# Fitting a minibinder to a nonpolar patch with a charged rim

A binder at this site must cover a patch of alanine, valine and isoleucine side chains while accommodating the acids and bases around it. Burying nonpolar surface pays when the shapes match, but taking a charge out of water is costly unless it finds a partner.

The target is a GCN5-related N-acetyltransferase from Candidatus Sulfopaludibacter sp. SbA4, and the binder is a three-helix minibinder of 73 residues. All structures and binding effects here are computed predictions, not experimental findings.

Target sequence: MAFDFVIEKLGATHDAGEFDWGVESMTTWITRYALASKQSDTTQTYVLRRRDDQQIIGYYALSAGDVNREAAPERIAKGMPNYPIGVVVLTRLAVDTRFQGRGLAATLLQDAFARVERAADIVGVRALFVHAINDQAREFYLHQGFIASPIEPLHLMLPMKDLRATLKARKT

Starting binder: MSVEERLRAELRALVAEVVERGIKSKEELEEVFQEFIRDNREDVEALEEENPEVDPDLLLAFVLSVARRRRSR

The two are predicted to dock like this:
């Protein structure tokens, strides 16, 4: 069967009951906080589902944040004032264990790039930030073009310029 | 020039106004955004039709975060 999926904003019709990422904190977050409307008012969540199914099989969440200049790669910190650097934070990105190994994490990330690009220019943020939960996640983000913080090895950032270039390349 | 470029410029001006006025409540910011959307209905609808990944709630969340990080005013 051809794999046909939808990525959309989390809503009341979505079903998180069988979601399992393999790490309890990531599984618990979608079931206990996002669906129960307990996430902060500065966080937005987007879910991956099959077209004919309301079961959540992946998700990511975005918020705004900042990073001290010392923690940012030189490409991002260069030319900035001595105040914290505004970023969009990819607070979570998860794919159900039954669906891993199919490129769906990268698919979710590309959707996040598009949404981030539309909003970030207006508020002047410099990068998309992620806190990788372990070394495996860190390697995934490095492979996607993120740059590790010089002082926080699990903090990674993608400059908005690189994010936009990735989006333009996909349209050709 | 384009609809998108025009709306982005107006939205950046709106963000500056939000910060200058010291708006930090979600409810007040939602009112400001709804007024902006009403005033620019045709352009906003055109942008959303061409860009399904646009999420006004995401923009609102980001603006709220920026406004709250500024020194109290």
């Amino acid at each position: 069967m051809a794999f046909d999926f939808v990525i959309e904003k989390l809503g009341a019709t979505h079903d998180a009951g069988e979601f399992d990422w393999g790490v309890e904190s990531m599984t618990t977050w979608i079931t206990r906080y996002a669906l129960a409307s307990k996430q902060s008012d500065t966080t937005q969540t987007y879910v991956l589902r099959r077209r004919d199914d309301q079961q959540i099989i992946g998700y990511y969440a975005l918020s705004a944040g900042d990073v001290n200049r010392e923690a940012a790669p030189e490409r991002i910190a260069k030319g900035m004032p001595n105040y914290p650097i505004g970023v969009v934070v990819l607070t979570r990105l998860a794919v159900d264990t039954r669906f891993q190994g199919r490129g769906l994490a990268a698919t979710l990330l590309q959707d996040a790039f598009a949404r981030v690009e539309r909003a970030a220019d207006i508020v002047g943020v410099r990068a998309l930030f992620v806190h990788a939960i372990n070394d495996q996640a860190r390697e995934f983000y490095l492979h996607q073009g993120f740059i590790a913080s010089p002082i926080e090895p699990l903090h990674l950032m993608l400059p908005m310029k690189d994010l936009r270039a990735t989006l333009k390349a996909r349209k050709t | 020039m384009s609809v998108e470029e025009r709306l982005r410029a107006e939205l950046r001006a709106l963000v500056a106004e939000v910060v200058e006025r010291g708006i930090k409540s979600k409810e007040e910011l939602e009112e400001v955004f709804q007024e902006f959307i009403r005033d620019n209905r045709e352009d906003v609808e055109a942008l959303e039709e061409e860009n399904p990944e646009v999420d006004p709630d995401l923009l609102l969340a980001f603006v709220l975060s920026v406004a709250r990080r500024r020194r109290s005013r």

Each variant is made from, and compared with, the reference, meaning the best design so far. Mutations always belong to the binder.

## Helix 1 and the edges of the site

Would R8N, L11F and R12K together hurt how this binder sticks to the target? Yes, they are predicted to hurt badly. In helix 1 of the reference, R8 and R12 form salt bridges with target D121, while L11 and R12 rest against target I122. The variant cannot be placed reliably, so its contacts are unknown. Losing a positive charge or crowding the patch with a ring could be responsible.

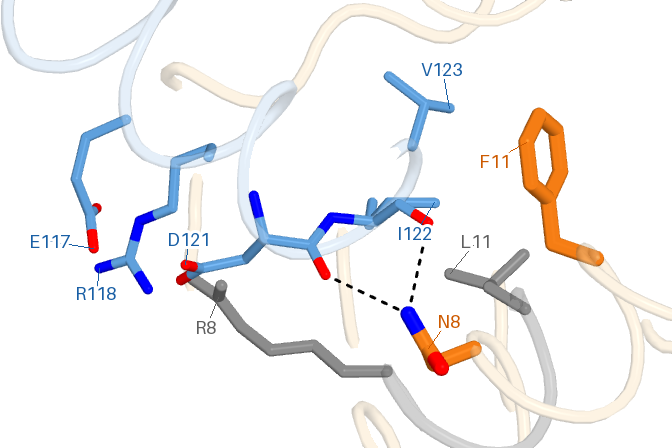
R8N and L11F near target R118, D121 and I122, with old side chains gray, new ones orange and target residues blue. In every panel, a dashed line is a polar contact in that particular model; the text goes by what most predictions agree on, which may be fewer bonds.

Would L64R leave the binder holding the target any differently from the reference? Yes, far more weakly, by prediction. L64, in helix 3, lies against target D41 and T42. Arginine might seem a natural partner for that aspartate, yet no dependable binding arrangement emerges. Binder R68 already pairs with target D41, so another arginine may add repulsion while giving up leucine's fit.

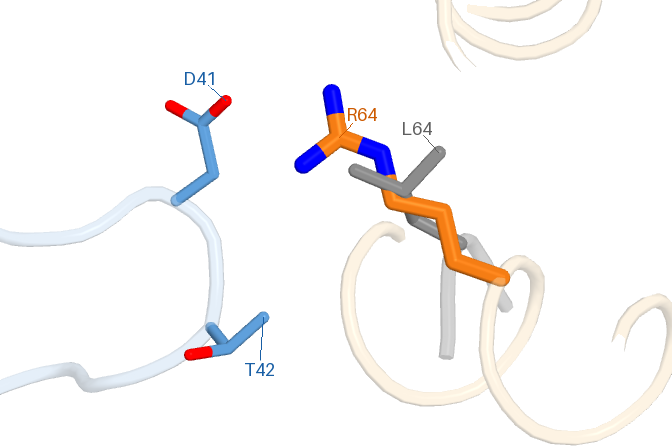
L64R beside target D41 and T42.

Is the variant with L11I, E53W and L59M worse at binding than the reference? Yes, it is predicted to be much worse, and the starting design remains the reference. Binder L11 and L59 both lean on target I122. E53, in the loop before helix 3, touches target A114, makes a backbone hydrogen bond with R115 and pairs with R118. The variant's placement is uncertain, leaving the lost charge and the altered shapes as possible causes.

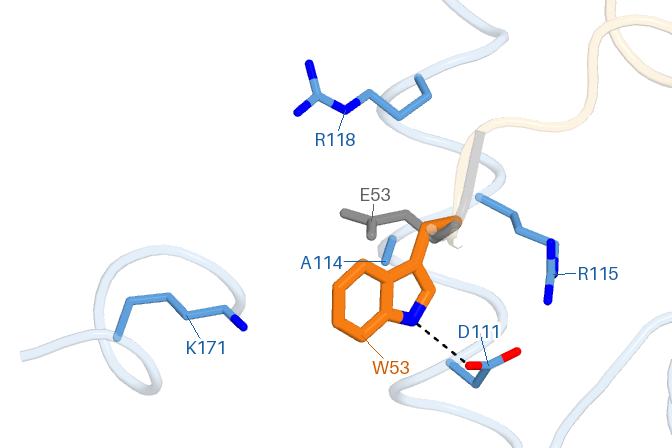
E53W near target D111, A114, R115 and R118.

## The loop and the central patch

What are E4K, N51D, E53Y and F62L likely to do to binding? They likely enhance it, and this variant becomes the reference. In helix 1, E4 pairs with target R118, whereas K4 pairs with target D121. In the loop, D51 turns N51's hydrogen bond to target R118 into a salt bridge, and Y53 gives up glutamate's polar contacts to lie along target A114, R115 and R118.

In helix 3, L62 keeps phenylalanine's contacts with target A64, V88 and V123 but loses S63 and A119. Binder R12 also lets go of the target. The charges seem to find suitable new partners, though no single mutation can take the credit.

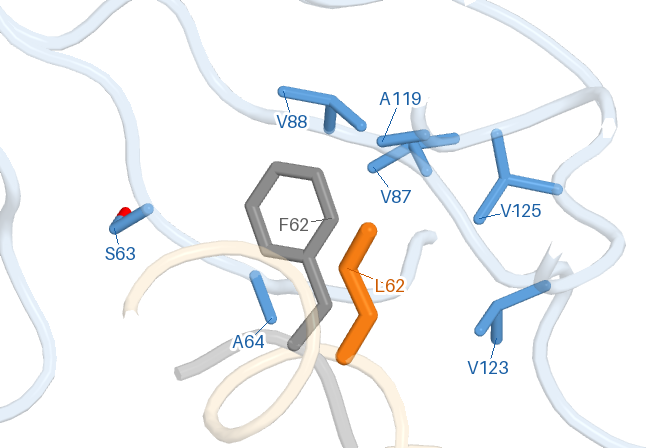
F62L among target A64, V88, A119 and V123.

What do K26I, Y53S and L59V do to the strength of the complex? They weaken it in the prediction, so the reference stands. K26, in helix 2, touches target D41, while isoleucine finds no lasting partner. S53 still meets target A114 and R115 but no longer reaches R118. V59, like leucine, contacts target A119 and I122. Losing tyrosine's broad ring is a plausible cause, although it is not tested alone.

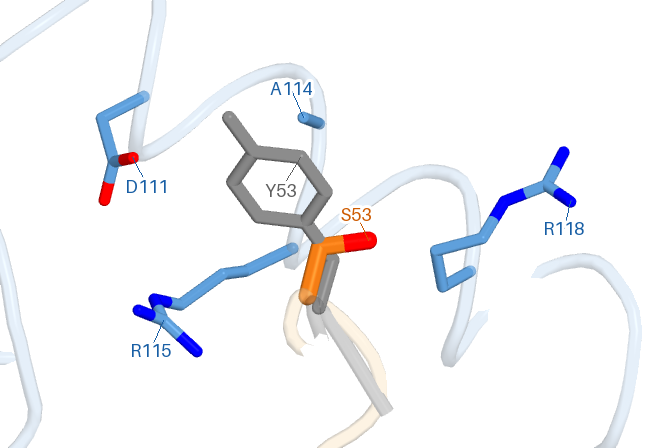
Y53S beside target A114, R115 and R118.

How do K26E, A61G and V63A look for binding? Promising: predicted binding improves, and all three enter the reference. E26 also loses lysine's contact with target D41, suggesting that this contact is dispensable. In helix 3, position 61 only grazes target T42 and A64, and position 63 target V123, both before and after. Meanwhile binder K4 settles against target I122 as binder L11 eases away. Smaller side chains may let the helices adjust, but the contacts do not clearly explain the gain.

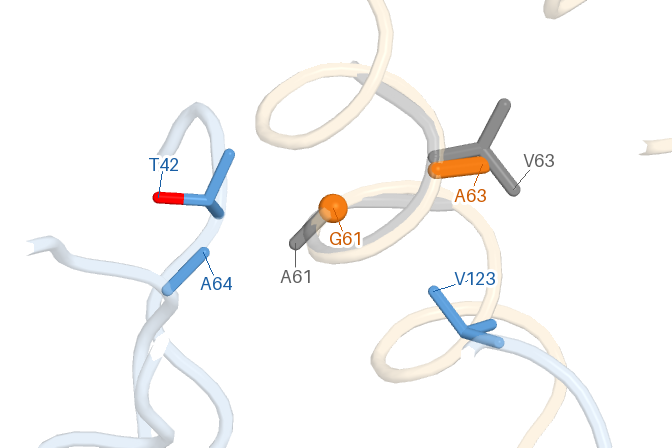
A61G and V63A near target T42, A64 and V123.

## Helix 3 and its neighbors

Would V66K hurt the binder's grip on the target? No, it is actually predicted to help, and it is carried forward. V66, in helix 3, merely brushes target V123, whereas lysine hydrogen-bonds to that residue's backbone. A long side chain with an amino tip can reach a backbone oxygen even beside a nonpolar side chain, which may explain the gain.

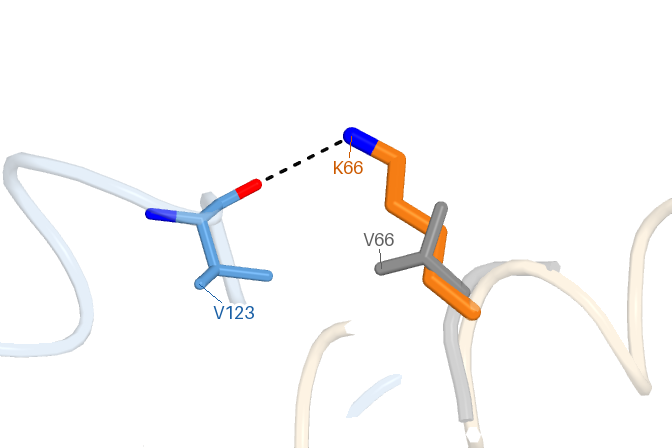
V66K next to target V123.

Would D51N, D55E and L62F make the binder hold on any differently? Yes, it is expected to bind far more weakly. In the reference, D51 pairs with target R118, and the loop's D55 pairs with target K9 while hydrogen-bonding to target Y46. Binder L62 sits on the central patch. The variant has no trustworthy placement. Since the starting design accommodates N51 and F62, the trouble may lie in the longer acid at 55 or in the combination.

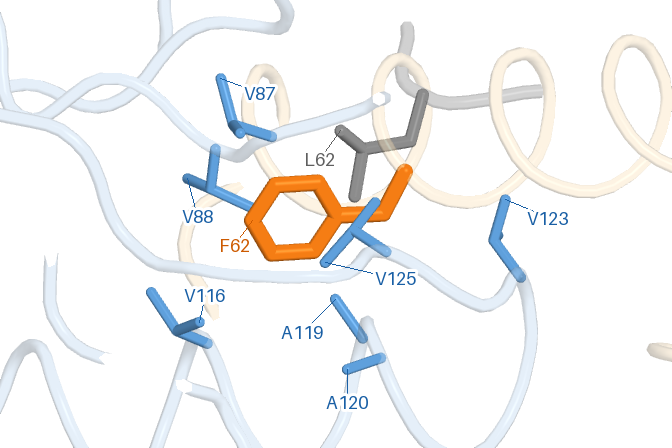
L62F, with the variant overlaid on the reference's pose, near target V88, A119, V123 and V125.

Is the K66I variant a poorer binder than the reference? Yes, it is computed to be worse, so lysine stays. Isoleucine only skims target V123 and G124, and its side chain cannot replace the hydrogen bond to the V123 backbone. With valine and isoleucine both trailing lysine, the position appears to prefer reach and polarity to branched hydrocarbon.

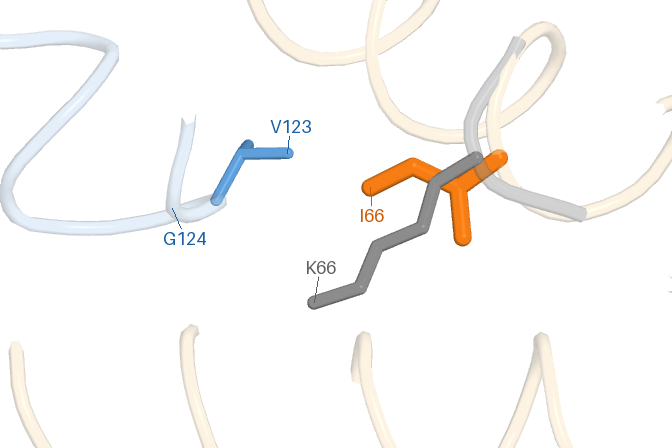
K66I beside target V123 and G124.

What are I37V, V44L and L59V likely to do to binding? They are expected to enhance it, and the variant becomes the reference. Positions 37 and 44, in helix 2, have no persistent target contact before or after, and V59 keeps leucine's contacts with target A119 and I122.

The differences appear elsewhere. Binder Y53 gains a hydrogen bond to target D111, and binder L62 extends to target A119 and V125. Binder K66 loses its hydrogen bond, and D51 keeps its salt bridge but packs less closely. Repacking within the binder may seat it differently. L59V also occurs in an earlier losing variant, so it does not ensure a gain.

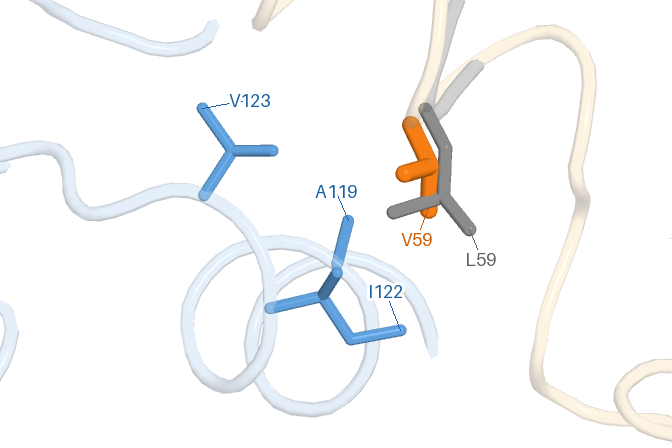
L59V near target A119, I122 and V123.

What do L11W, V59P, L62K and R69N do to the strength of the complex? They weaken it greatly in the model, leaving no reliable binding geometry. In the reference, L11 lies at the fringe of target I122 and V123, binder V59 and L62 cover the patch, and R69 meets target D66 and P84. Proline could distort helix 3, and lysine at 62 would bring a charge onto nonpolar surface. Neither effect is isolated.

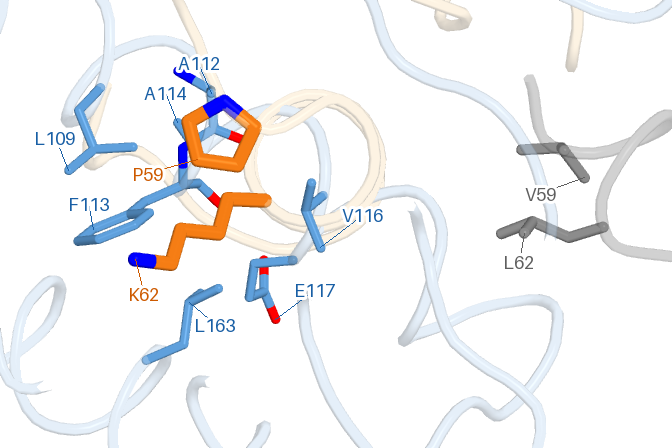
L62K and V59P, with the variant overlaid on the reference's pose, shown with target A112, F113, V116 and E117.

How do D51Y, V54E, V59L and L62M look for binding? Poor: predicted binding deteriorates sharply, and the variant cannot be positioned with confidence. D51Y removes the acid paired with target R118, while V54E puts a charge where valine rests against that arginine. V59L and L62M reshape the surface covering the patch. Leucine at 59 serves in earlier references, so suspicion falls more on the other mutations.

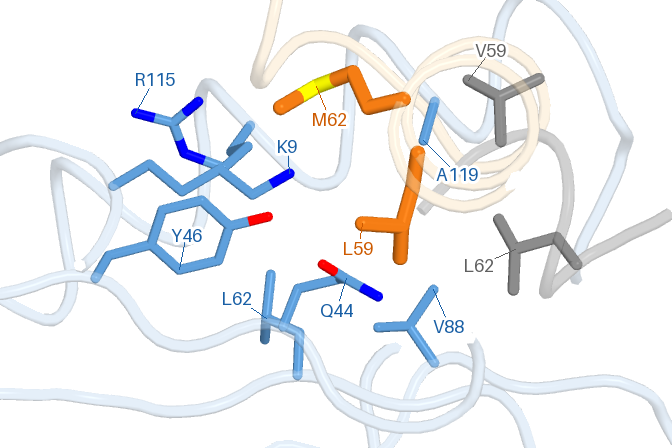
L62M and V59L, with the variant overlaid on the reference's pose, shown with the target's Y46, L62, V88 and A119.

## The binder's tail and the polar rim

Would R73Q hurt how the binder sticks? No, it likely has no real effect, and the reference keeps R73. This terminal arginine lies against target Y83 and hydrogen-bonds to it. Glutamine keeps the packing without the bond, and binder R69 loses contact with target D66. These peripheral interactions seem to contribute little, perhaps because water readily replaces them.

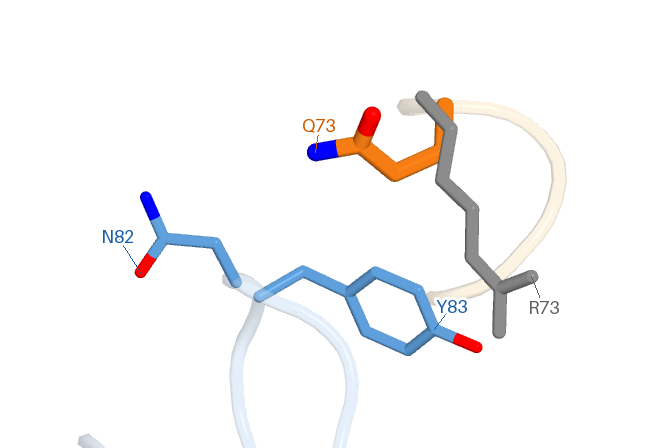
R73Q beside target N82 and Y83.

Is the variant with K4N, Y53R, D57Y and S65Q worse at binding than the reference? Yes, it is predicted to be far worse. N4 loses lysine's hold on target D121 and I122, and binder R8 also releases D121. R53 gives up tyrosine's contacts with target D111, A114 and R115, touching only the like-charged R118. In helix 3, Y57 lies on target D41 and Q44 without aspartate's salt bridge to target K9.

Q65 contacts target A64 more fully than serine does, and helix 2 gains contacts around target D41 and T42. This new packing apparently cannot repay the lost charge pairing.

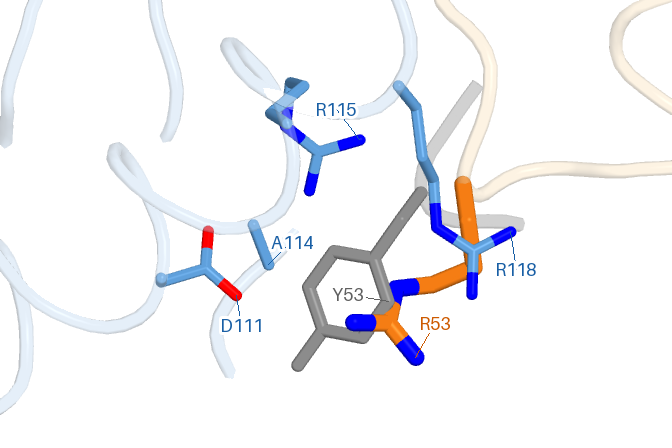
Y53R among target D111, A114, R115 and R118.

What are Y53D, D55Y, L62F and R69S likely to do to binding? They likely diminish it severely, and no credible arrangement is found. The loop loses both the ring lying along target A114, R115 and R118 and the acid engaging target K9 and Y46. Binder position 62 grows bulkier, and serine shortens the reach toward target D66 and P84. The loop's ring and acid may not be interchangeable, though the other mutations cloud that inference.

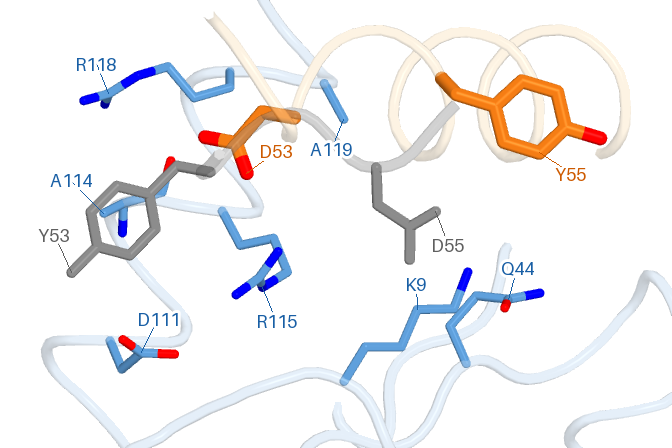
Y53D and D55Y, with the variant overlaid on the reference's pose, near target K9, D111, R115 and R118.

What do D55E, G61I, L62G and R73L do to the strength of the complex? They are predicted to weaken it greatly. The binder shifts, although E55 keeps its bonds to target K9 and Y46. I61 gains packing against target T42, Q44 and A64, and L73 stays on target Y83 without a hydrogen bond. G62, however, scarcely reaches target A64 and V123 and abandons V88, A119 and V125. Uncovering the patch is the likeliest cause, and added bulk next door does not appear to compensate.

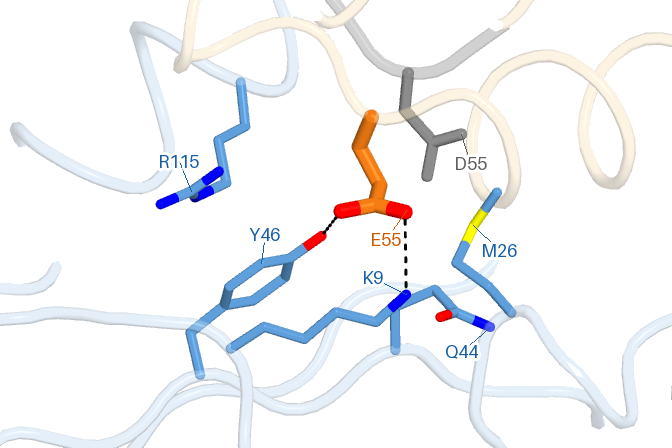
D55E near target K9, Q44 and Y46.

## The interface as a whole

The best design is the reference established by I37V, V44L and L59V, which also carries E4K, K26E, N51D, E53Y, A61G, F62L, V63A and V66K. It is predicted to bind far better than the start, and its interface is modelled with confidence.

Its sequence: MSVKERLRAELRALVAEVVERGIKSEEELEEVFQEFVRDNREDLEALEEEDPYVDPDLVLGLALSKARRRRSR

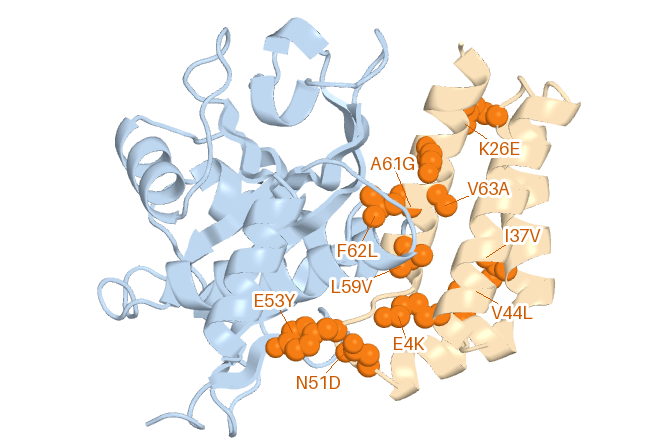
The whole final complex, with the target pale blue, the binder pale orange and side chains that differ from the start as orange spheres.

The predictions favor an aliphatic center on helix 3. Binder L58 lies against target L62 and A119, binder V59 against target A119 and I122, and binder L62 across target A64, V88, A119, V123 and V125. Small residues are tolerated at binder positions 61 and 63.

Around that center they favor matched charges: binder K4 and R8 for target D121, binder D51 for target R118, and binder D55 and D57 for target K9. Tyrosine at binder position 53 offers both a broad surface and a hydrogen bond to target D111. Lysine is favored over valine or isoleucine at binder position 66, although its hydrogen bond does not persist, while position 73 accepts arginine or glutamine.

The predictions argue against arginine at binder position 64. Less directly, because the mutations come in groups, they also discourage glycine or a charge at 62, proline in helix 3, replacing the tyrosine at 53, and trading the rim's salt bridges for bulk.